# Minibinder variants against an ArsR/SmtB family transcription factor

The target is an ArsR/SmtB family transcription factor from Arcanobacterium.

Target sequence: MSKTNENEEREQCDALAETAALFKALGSPKRLALVSLMTKKAMTVSELAQAANMAQPLASQHLKVLREAGIVTSIREGMSVRYELADHHVAHIVEDALLHTAEPHTHTSGTQPTNN

Starting binder sequence: VDGSDDRFLELLAKLFAALRSGNEDEARAIAAALMRIIREDDDDDDDEDEDEEDGEDEEIIAKLILKLARYFLEHS

Folding the sequences together gives this model.
Amino acid sequence: MSKTNENEEREQCDALAETAALFKALGSPKRLALVSLMTKKAMTVSELAQAANMAQPLASQHLKVLREAGIVTSIREGMSVRYELADHHVAHIVEDALLHTAEPHTHTSGTQPTNN
Amino acid sequence: VDGSDDRFLELLAKLFAALRSGNEDEARAIAAALMRIIREDDDDDDDEDEDEEDGEDEEIIAKLILKLARYFLEHS
Repeated sequence: MSKTNENEEREQCDALAETAALFKALGSPKRLALVSLMTKKAMTVSELAQAANMAQPLASQHLKVLREAGIVTSIREGMSVRYELADHHVAHIVEDALLHTAEPHTHTSGTQPTNN
Repeated sequence: VDGSDDRFLELLAKLFAALRSGNEDEARAIAAALMRIIREDDDDDDDEDEDEEDGEDEEIIAKLILKLARYFLEHS
């Protein structure tokens, strides 16, 4: 009886810790921008740094965090390394959150403002 | 044990419990608390009176936390 409950609780604690690491890795606007860029295609560090307008050492550091959290994986292509999303479900959620904040409610420019 | 990690895990578990109960006001408050902990651990912030993009970044991260938590409840 108690053996089964202890195993179940231990498995839940491990999963919660992995989930927490994922949330922390995605809680940086700079890392979210990198994830958004990779939803379109696999990219090199140089391409990601340029597209995200950040220094390449900083982009590499963020990619390491994302890789350690299991969000991205690297693919060696000859002399180049490209990064791609390892988890498409998480990538979809990130993209949806970013798009949702870019869409205001049914606000039209012709409506009377109530701004103070 | 690392104290900030324990607090984050505790709040995350409470977030899932609040979502299971349908207590959306509490879930939103916990997501905001998780977002603040994440920002404290991210040491790229300069405390030189920078408020250019804080509101948008905070809203995005808090929404992301809620969406991820709901996703894990629905698919776990």

All structures here are computed, and every effect on binding is a prediction drawn from them rather than a measurement.

## Binder helices 1 and 3 around target Phe23

Leu68Val + Phe72Tyr sends predicted binding sharply downward. In the starting binder, which is the first parent, both helix 3 residues touch target Phe23, with Leu68 also reaching target Ile93 and Phe72 reaching target Thr19 and Leu22. The variant cannot be placed reliably on the target. A shortened side chain or a hydroxyl in this largely nonpolar patch could be responsible, and neither change is kept.

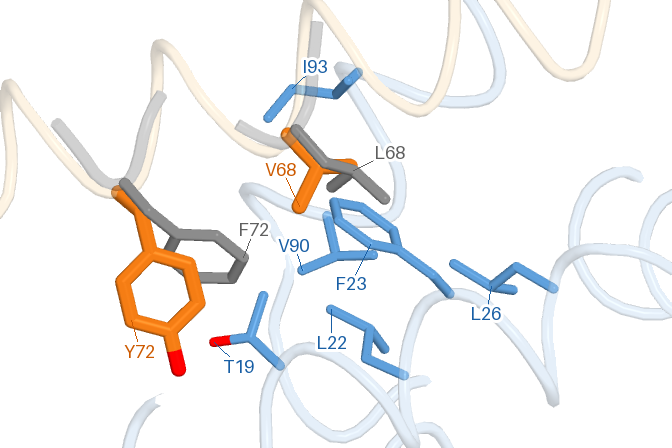
Leu68Val + Phe72Tyr near target Thr19, Leu22, Phe23 and Ile93, with old side chains gray, new ones orange and target residues blue. The close-ups each come from a single predicted structure, whose polar contacts are dashed; only those that persist from model to model count as bonds in the text.

The binder bearing Leu64Val + Ile65Phe is predicted to engage the target more tightly than the parent does. Val64 keeps target Leu26 and Leu32 but gives up Ile93 and Ala97. Binder Ile65 touches only target Phe23, whereas Phe65 extends to Leu26 and Gly27. The broader ring plausibly covers this surface better, although its effect is not isolated. This variant becomes the parent.

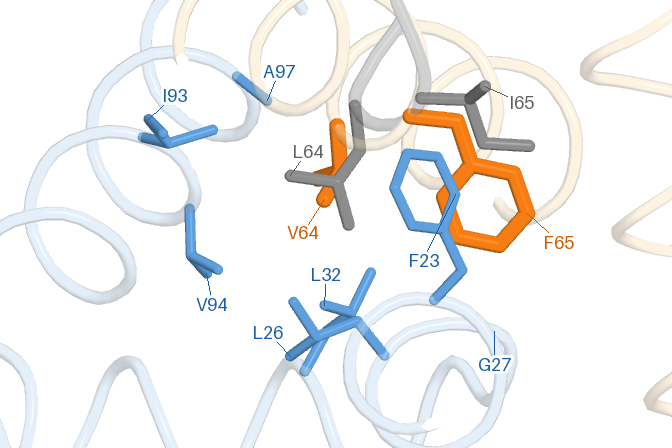
Leu64Val + Ile65Phe beside target Phe23, Leu26, Gly27 and Leu32.

With Asp5Trp + Leu12Ile, predicted binding holds steady. On helix 1, Trp5 trades a salt bridge to target Lys24 for packing against Ala17, Ala20 and Lys24, so added surface may offset the lost charge pair. Ile12 meets the same target residues as leucine: Leu16, Thr19, Ala20 and Phe23. The parent is retained.

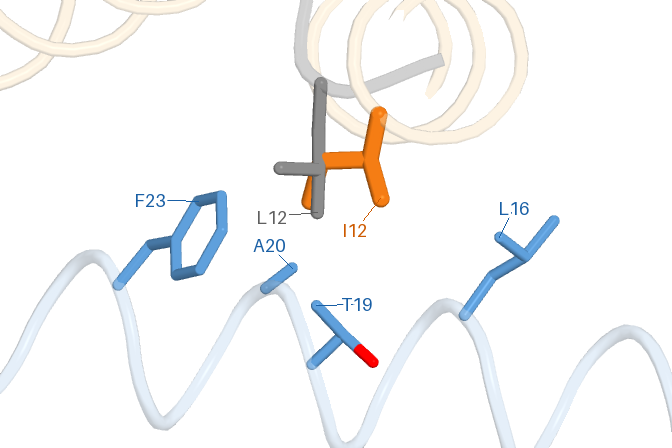
Leu12Ile among target Leu16, Thr19, Ala20 and Phe23.

Leu9Gln + Glu53Tyr + Ile60Leu + Lys63Tyr appears to enhance computed affinity. Gln9 adds target Ala17 to its Leu16 contact, and loop residue Tyr53 finds target Pro29 where glutamate has no lasting partner. Leu60 adds target Leu32 and Ala97, while Tyr63 rests against target Ala97 and His100, which lysine only grazes. Broader packing is a likely cause, but no single change can take the credit. All four are carried forward.

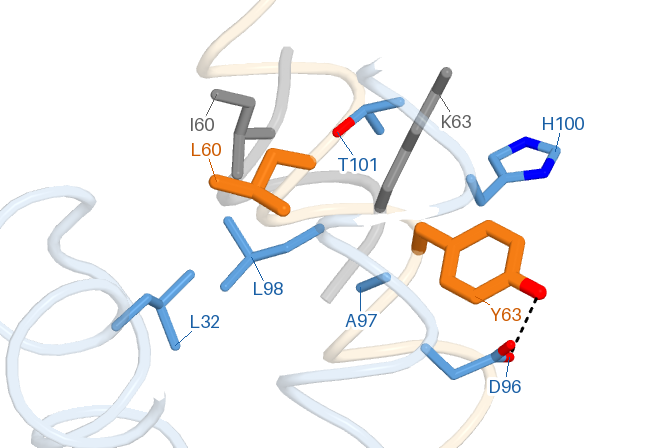
Ile60Leu + Lys63Tyr near target Leu32, Ala97, Leu98, His100 and Thr101.

For Leu12Ala + Val64Ala, the predicted direction of binding is steeply downward. In the parent, Leu12 lies among target Leu16, Thr19, Ala20 and Phe23, and Val64 meets target Leu26 and Leu32. No dependable complex emerges for the variant, probably because the alanines remove nonpolar bulk from both helices at once. The parent stands.

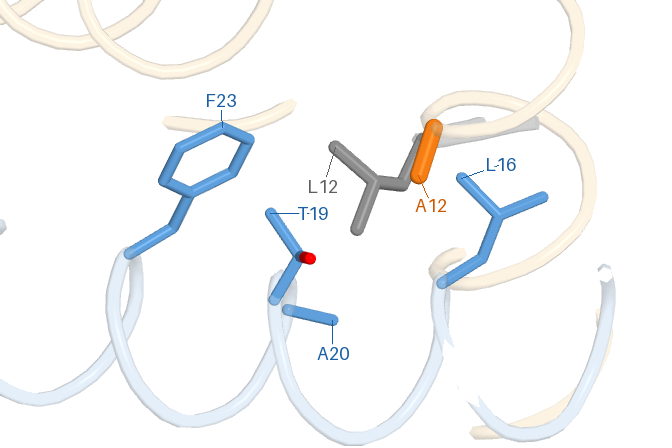
Leu12Ala with target Leu16, Thr19, Ala20 and Phe23.

The binder carrying Phe8Trp + Gln9Leu + Ile38Gln + Ile61Tyr is expected to hold the target far less tightly than the parent does. Parent Phe8 touches target Ala20, Phe23 and Lys24, Ile38 touches target Lys24 and Gly27, and Ile61 follows the target from Gly27 to Pro29. The variant's position on the target is unresolved. Larger rings may crowd these sites, or glutamine may be too polar, and the set is dropped.

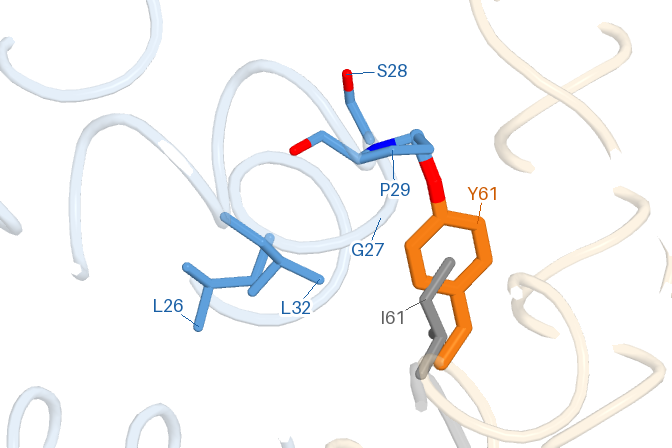
Ile61Tyr beside target Gly27, Ser28 and Pro29.

## Binder helix 3 and the target helix around Ala97

Under Gln9Leu + Val64Leu, which restores two starting residues, modelled binding stays level. Leu9 keeps target Leu16 and loses Ala17, while Leu64 regains target Ile93, Val94 and Ala97. The longer reach brings no evident benefit, which hints that the earlier gain from Leu64Val + Ile65Phe owes more to the phenylalanine. The parent is unchanged.

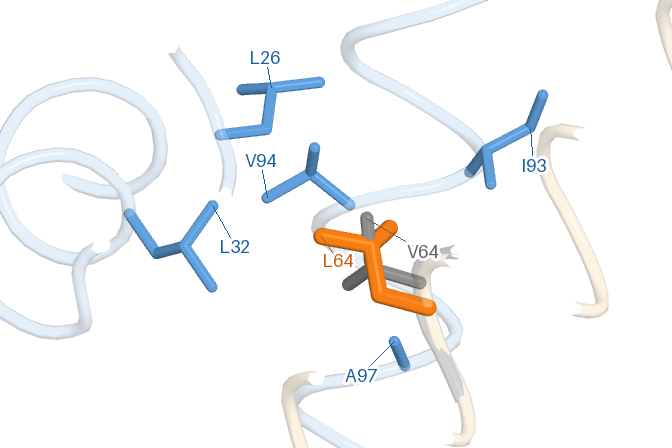
Val64Leu among target Leu26, Leu32, Ile93, Val94 and Ala97.

Glu59Leu + Tyr63His + Leu68Lys + Phe72Trp seems to diminish predicted affinity greatly. Parent Glu59 meets target Thr101, Tyr63 meets target Ala97 and His100, and both Leu68 and Phe72 cover target Leu22 and Phe23. Modelling yields no trustworthy bound arrangement. Burying a lysine in that nonpolar patch is a plausible cost, though the bulkier tryptophan and the other changes may contribute. None is adopted.

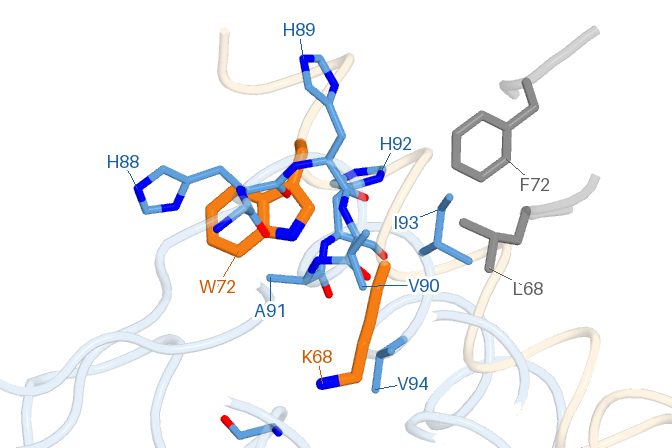
Leu68Lys + Phe72Trp, with the variant laid onto the parent's pose, near target His89, Val90 and Ile93.

Tyr63Thr + Val64Ile moves predicted binding in neither direction. Thr63 keeps target Ala97 but no longer reaches His100. Ile64 exchanges target Leu26 for Val94 and Ala97 while staying on Leu32. Binder position 64 thus appears to accept several branched aliphatic side chains. The parent remains in place.

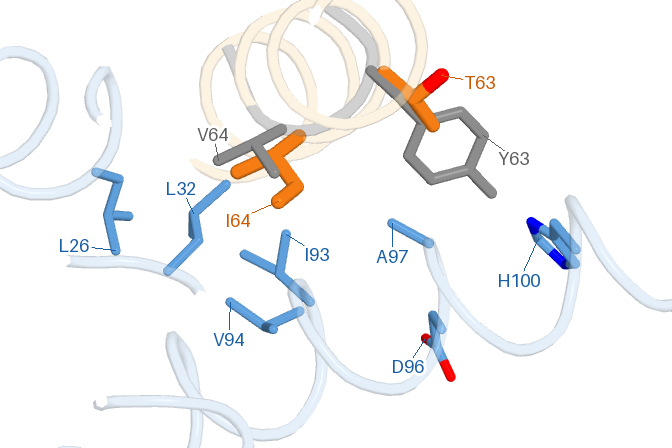
Tyr63Thr + Val64Ile near target Leu26, Leu32, Val94, Ala97 and His100.

The binder with Asp47Asn + Leu60Phe + Tyr63Phe + Ala69Val is modelled as binding much less tightly than the parent. Both phenylalanines retain their predecessors' partners, Val69 presses more closely on target Phe23, and Asn47 loses a marginal contact with target Lys30. Elsewhere, binder Ile61 shifts from target Ser28 to Leu32, Val64 leaves target Leu26, and Tyr71 gains a hydrogen bond to target His89. These mixed shifts do not explain so large a loss. The variant is set aside.

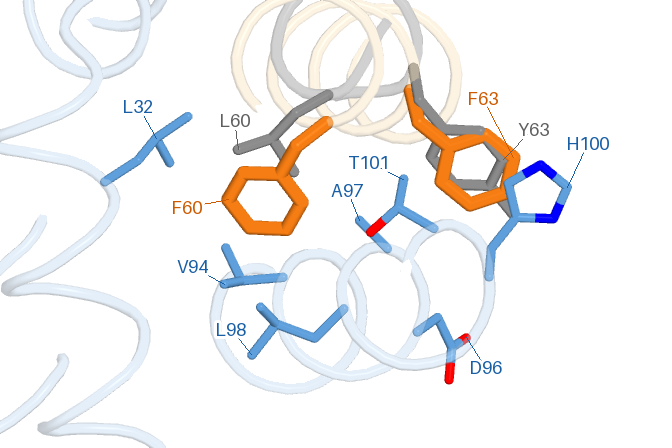
Leu60Phe + Tyr63Phe beside target Leu32, Ala97, Leu98, His100 and Thr101.

## The target surface from Leu16 to Pro29

With Ala13Leu + Leu34Met, predicted binding improves. On helix 1, Leu13 settles against target Leu16, which alanine scarcely reaches. From helix 2, Met34 contacts target Phe23 where leucine has no consistent partner, and binder Ala69 also closes on that ring. Both longer side chains plausibly extend the existing hydrophobic interface, although their shares cannot be separated. The pair enters the parent.

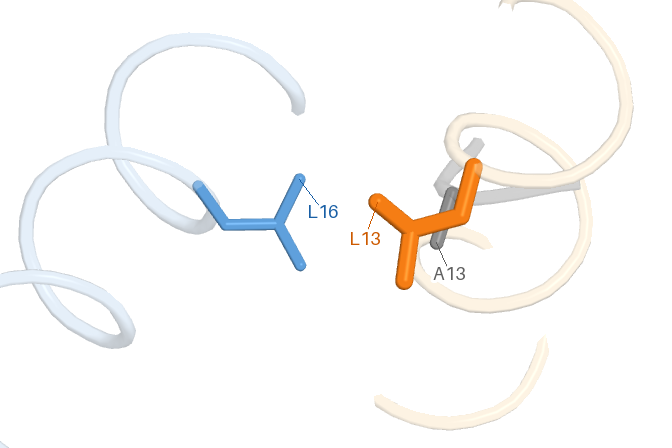
Ala13Leu next to target Leu16.

Gln9Lys + Asp41Glu appears to leave computed affinity intact. Gln9 touches only target Leu16 in this parent, and Lys9 adds Ala17. Glu41 forms a salt bridge with target Lys24 that the shorter aspartate lacks. Charge pairs exposed to water often yield little net energy, which may be the case here. Neither change is kept.

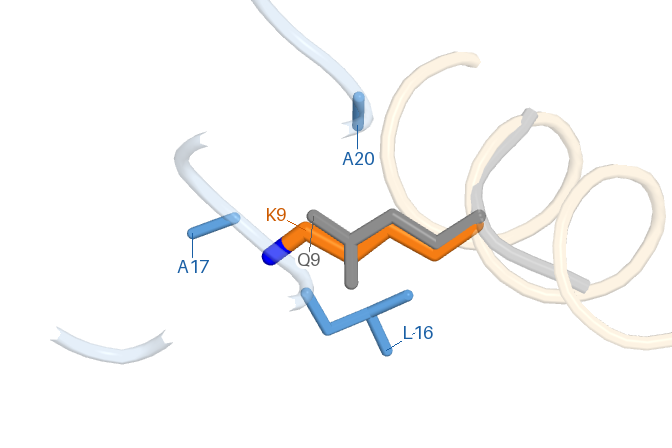
Gln9Lys near target Leu16, Ala17 and Ala20, with the parent laid onto the variant's pose.

Phe16Tyr + Phe65Ser + Lys67Leu + Phe72Ser drives predicted binding far downward. Parent Phe16 only brushes target Thr19, but Phe65 and Phe72 both lie against target Phe23, and Lys67 forms a salt bridge with target Asp96. The variant finds no well-defined place on the target. Replacing two interface rings with small polar serines is a likely cause, perhaps compounded by the lost charge. The parent is retained.

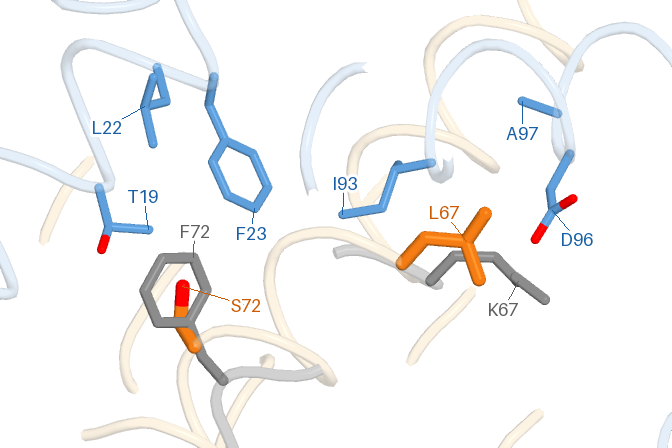
Lys67Leu + Phe72Ser near target Thr19, Leu22, Phe23 and Asp96.

The binder bearing Gln9Lys + Asp57Glu is predicted to engage the target about as tightly as the parent does. Lys9 again adds target Ala17 to Leu16, and Glu57 sits against target Pro29 just as aspartate does. Binder position 9 seems permissive, since leucine, glutamine and lysine all maintain that Leu16 contact. The changes are not carried forward.

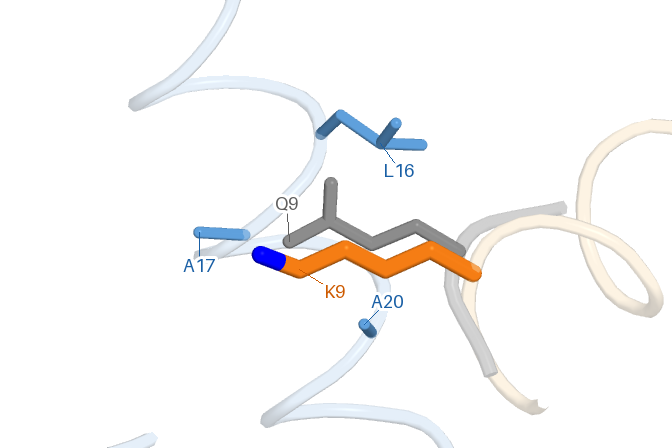
Gln9Lys alongside target Leu16, Ala17 and Ala20.

With Val64Ala + Phe65Met, predicted binding deteriorates. Ala64 loses target Leu26 and only skims Ile93 and Ala97, while Met65 keeps target Phe23 but loses Gly27. Both replacements are nonpolar, which suggests that this part of the interface also depends on side-chain size and shape. The parent stands.

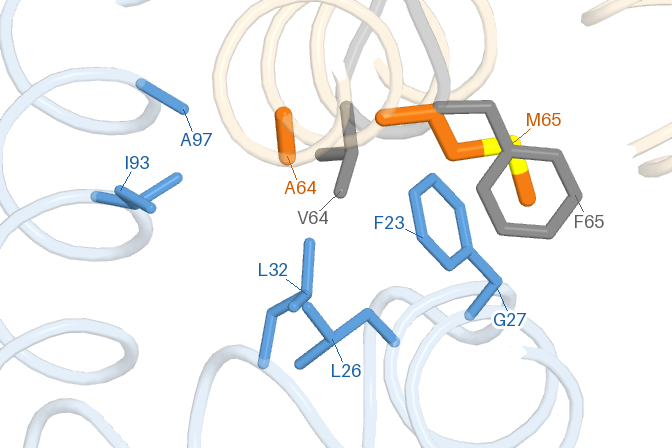
Val64Ala + Phe65Met near target Phe23, Leu26, Gly27, Ile93 and Ala97.

## The interface edge near target Thr101

Asp47Leu + Leu60Ile seems to preserve modelled affinity. Loop residue Leu47 reaches target Gln61, whereas aspartate has no stable contact in this parent. Ile60 gives up target Leu32 and Ala97, keeps Leu98 and gains Thr101. The effects may be small or may cancel, and the parent is kept.

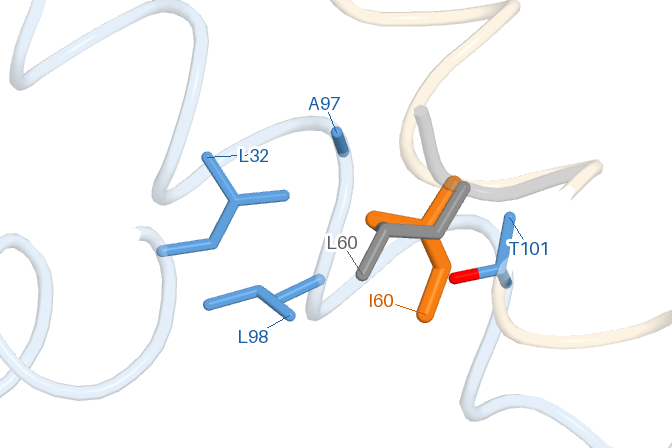
Leu60Ile among target Leu32, Ala97, Leu98 and Thr101.

Glu59Lys + Tyr63Asp produces no clear shift in predicted binding. Lys59 loses contact with target Thr101. Asp63 lacks tyrosine's hydrogen bond to target Asp96 and makes only glancing contact with Ala97 and His100. Binder Lys67 gains packing against target Asp96 and Ala97, which may compensate, or these edge contacts may simply matter little. The parent is unchanged.

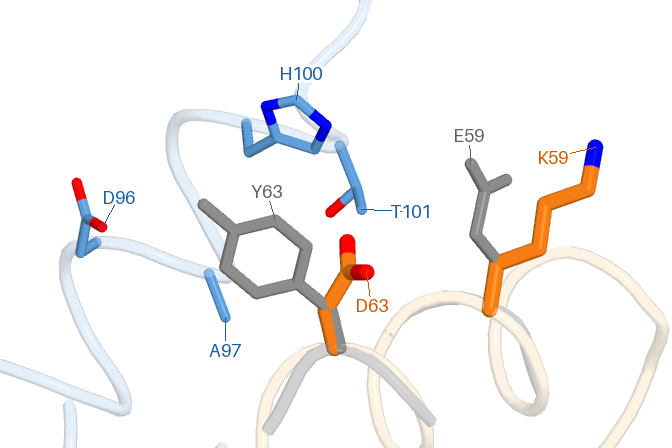
Glu59Lys + Tyr63Asp beside target Asp96, Ala97, His100 and Thr101.

## Aromatic neighbours of target Phe23

The binder carrying Phe8Leu + Phe65His is expected to bind far less tightly than the parent. Leu8 keeps target Lys24 but loses Ala20 and Phe23. His65 still touches target Phe23 and hydrogen-bonds to its backbone, yet loses Gly27. The salt bridge from binder Lys67 to target Asp96 also disappears, while one forms from binder Asp47 to target Lys30. The new hydrogen bond may not repay the burial of a polar ring, and the variant is dropped.

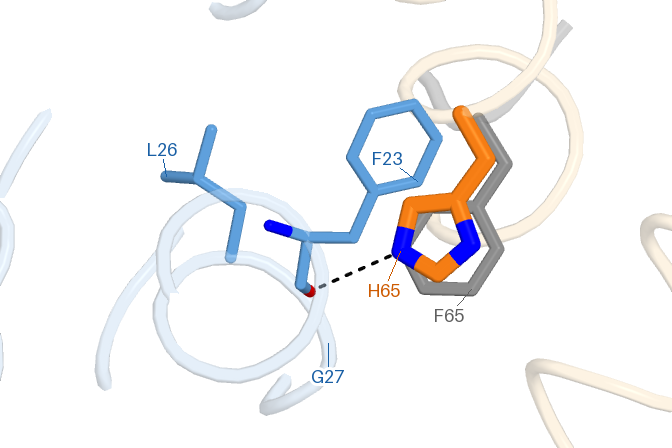
Phe65His next to target Phe23, Leu26 and Gly27.

With Phe8Leu + Asp57Glu, predicted binding holds steady. Leu8 loses target Phe23 but keeps Ala20 and Lys24, Glu57 stays on target Pro29, and binder Asp47 again pairs with target Lys30. Because Phe8Leu is tolerated here, the preceding loss probably stems from Phe65His, alone or in combination with it. The parent is retained.

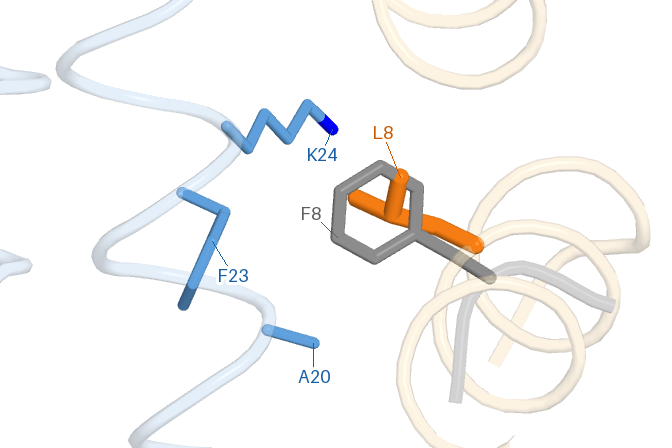
Phe8Leu beside target Ala20, Phe23 and Lys24.

## The whole interface

The best design carries Leu9Gln + Ala13Leu + Leu34Met + Glu53Tyr + Ile60Leu + Lys63Tyr + Leu64Val + Ile65Phe. It is predicted to bind far better than the starting binder, and its interface is modelled with confidence.

Final binder sequence: VDGSDDRFQELLLKLFAALRSGNEDEARAIAAAMMRIIREDDDDDDDEDEDEYDGEDEELIAYVFLKLARYFLEHS

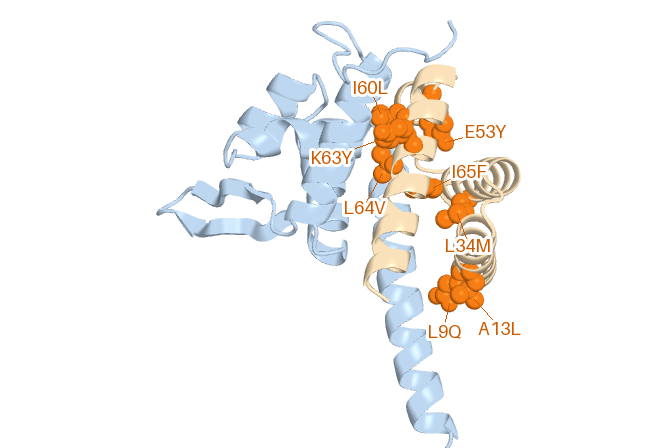
The final complex, with the target pale blue, the binder pale orange and side chains that differ from the start shown as orange spheres.

The predictions favor a binder that surrounds target Phe23 with substantial nonpolar side chains: Phe8 and Leu12 from helix 1, Met34 from helix 2, and Phe65, Leu68 and Phe72 from helix 3. Phenylalanine is the preferred residue among those tried at binder position 65, while leucine is tolerated at 8 and isoleucine at 12. Around this core, the favored binder places Leu13 on target Leu16, Ile61 and Tyr53 on target Pro29, and leucine or isoleucine at position 60 on target Leu98. Valine, leucine or isoleucine can serve at position 64. The best design also retains Lys67 opposite target Asp96 and Tyr71 against target His89 and Ile93, though neither contribution is tested alone.

Binder positions 5, 9, 41, 47, 57, 59 and 63 appear more forgiving, and extra peripheral salt bridges bring no evident predicted gain. The predictions disfavor variants that shrink core side chains to alanine or serine, bring polar or charged groups to positions 65, 68 and 72, or put aromatic rings at 60 and 61. Each of these cautions rests on variants with several changes, so they describe a pattern more securely than the cost of any single residue.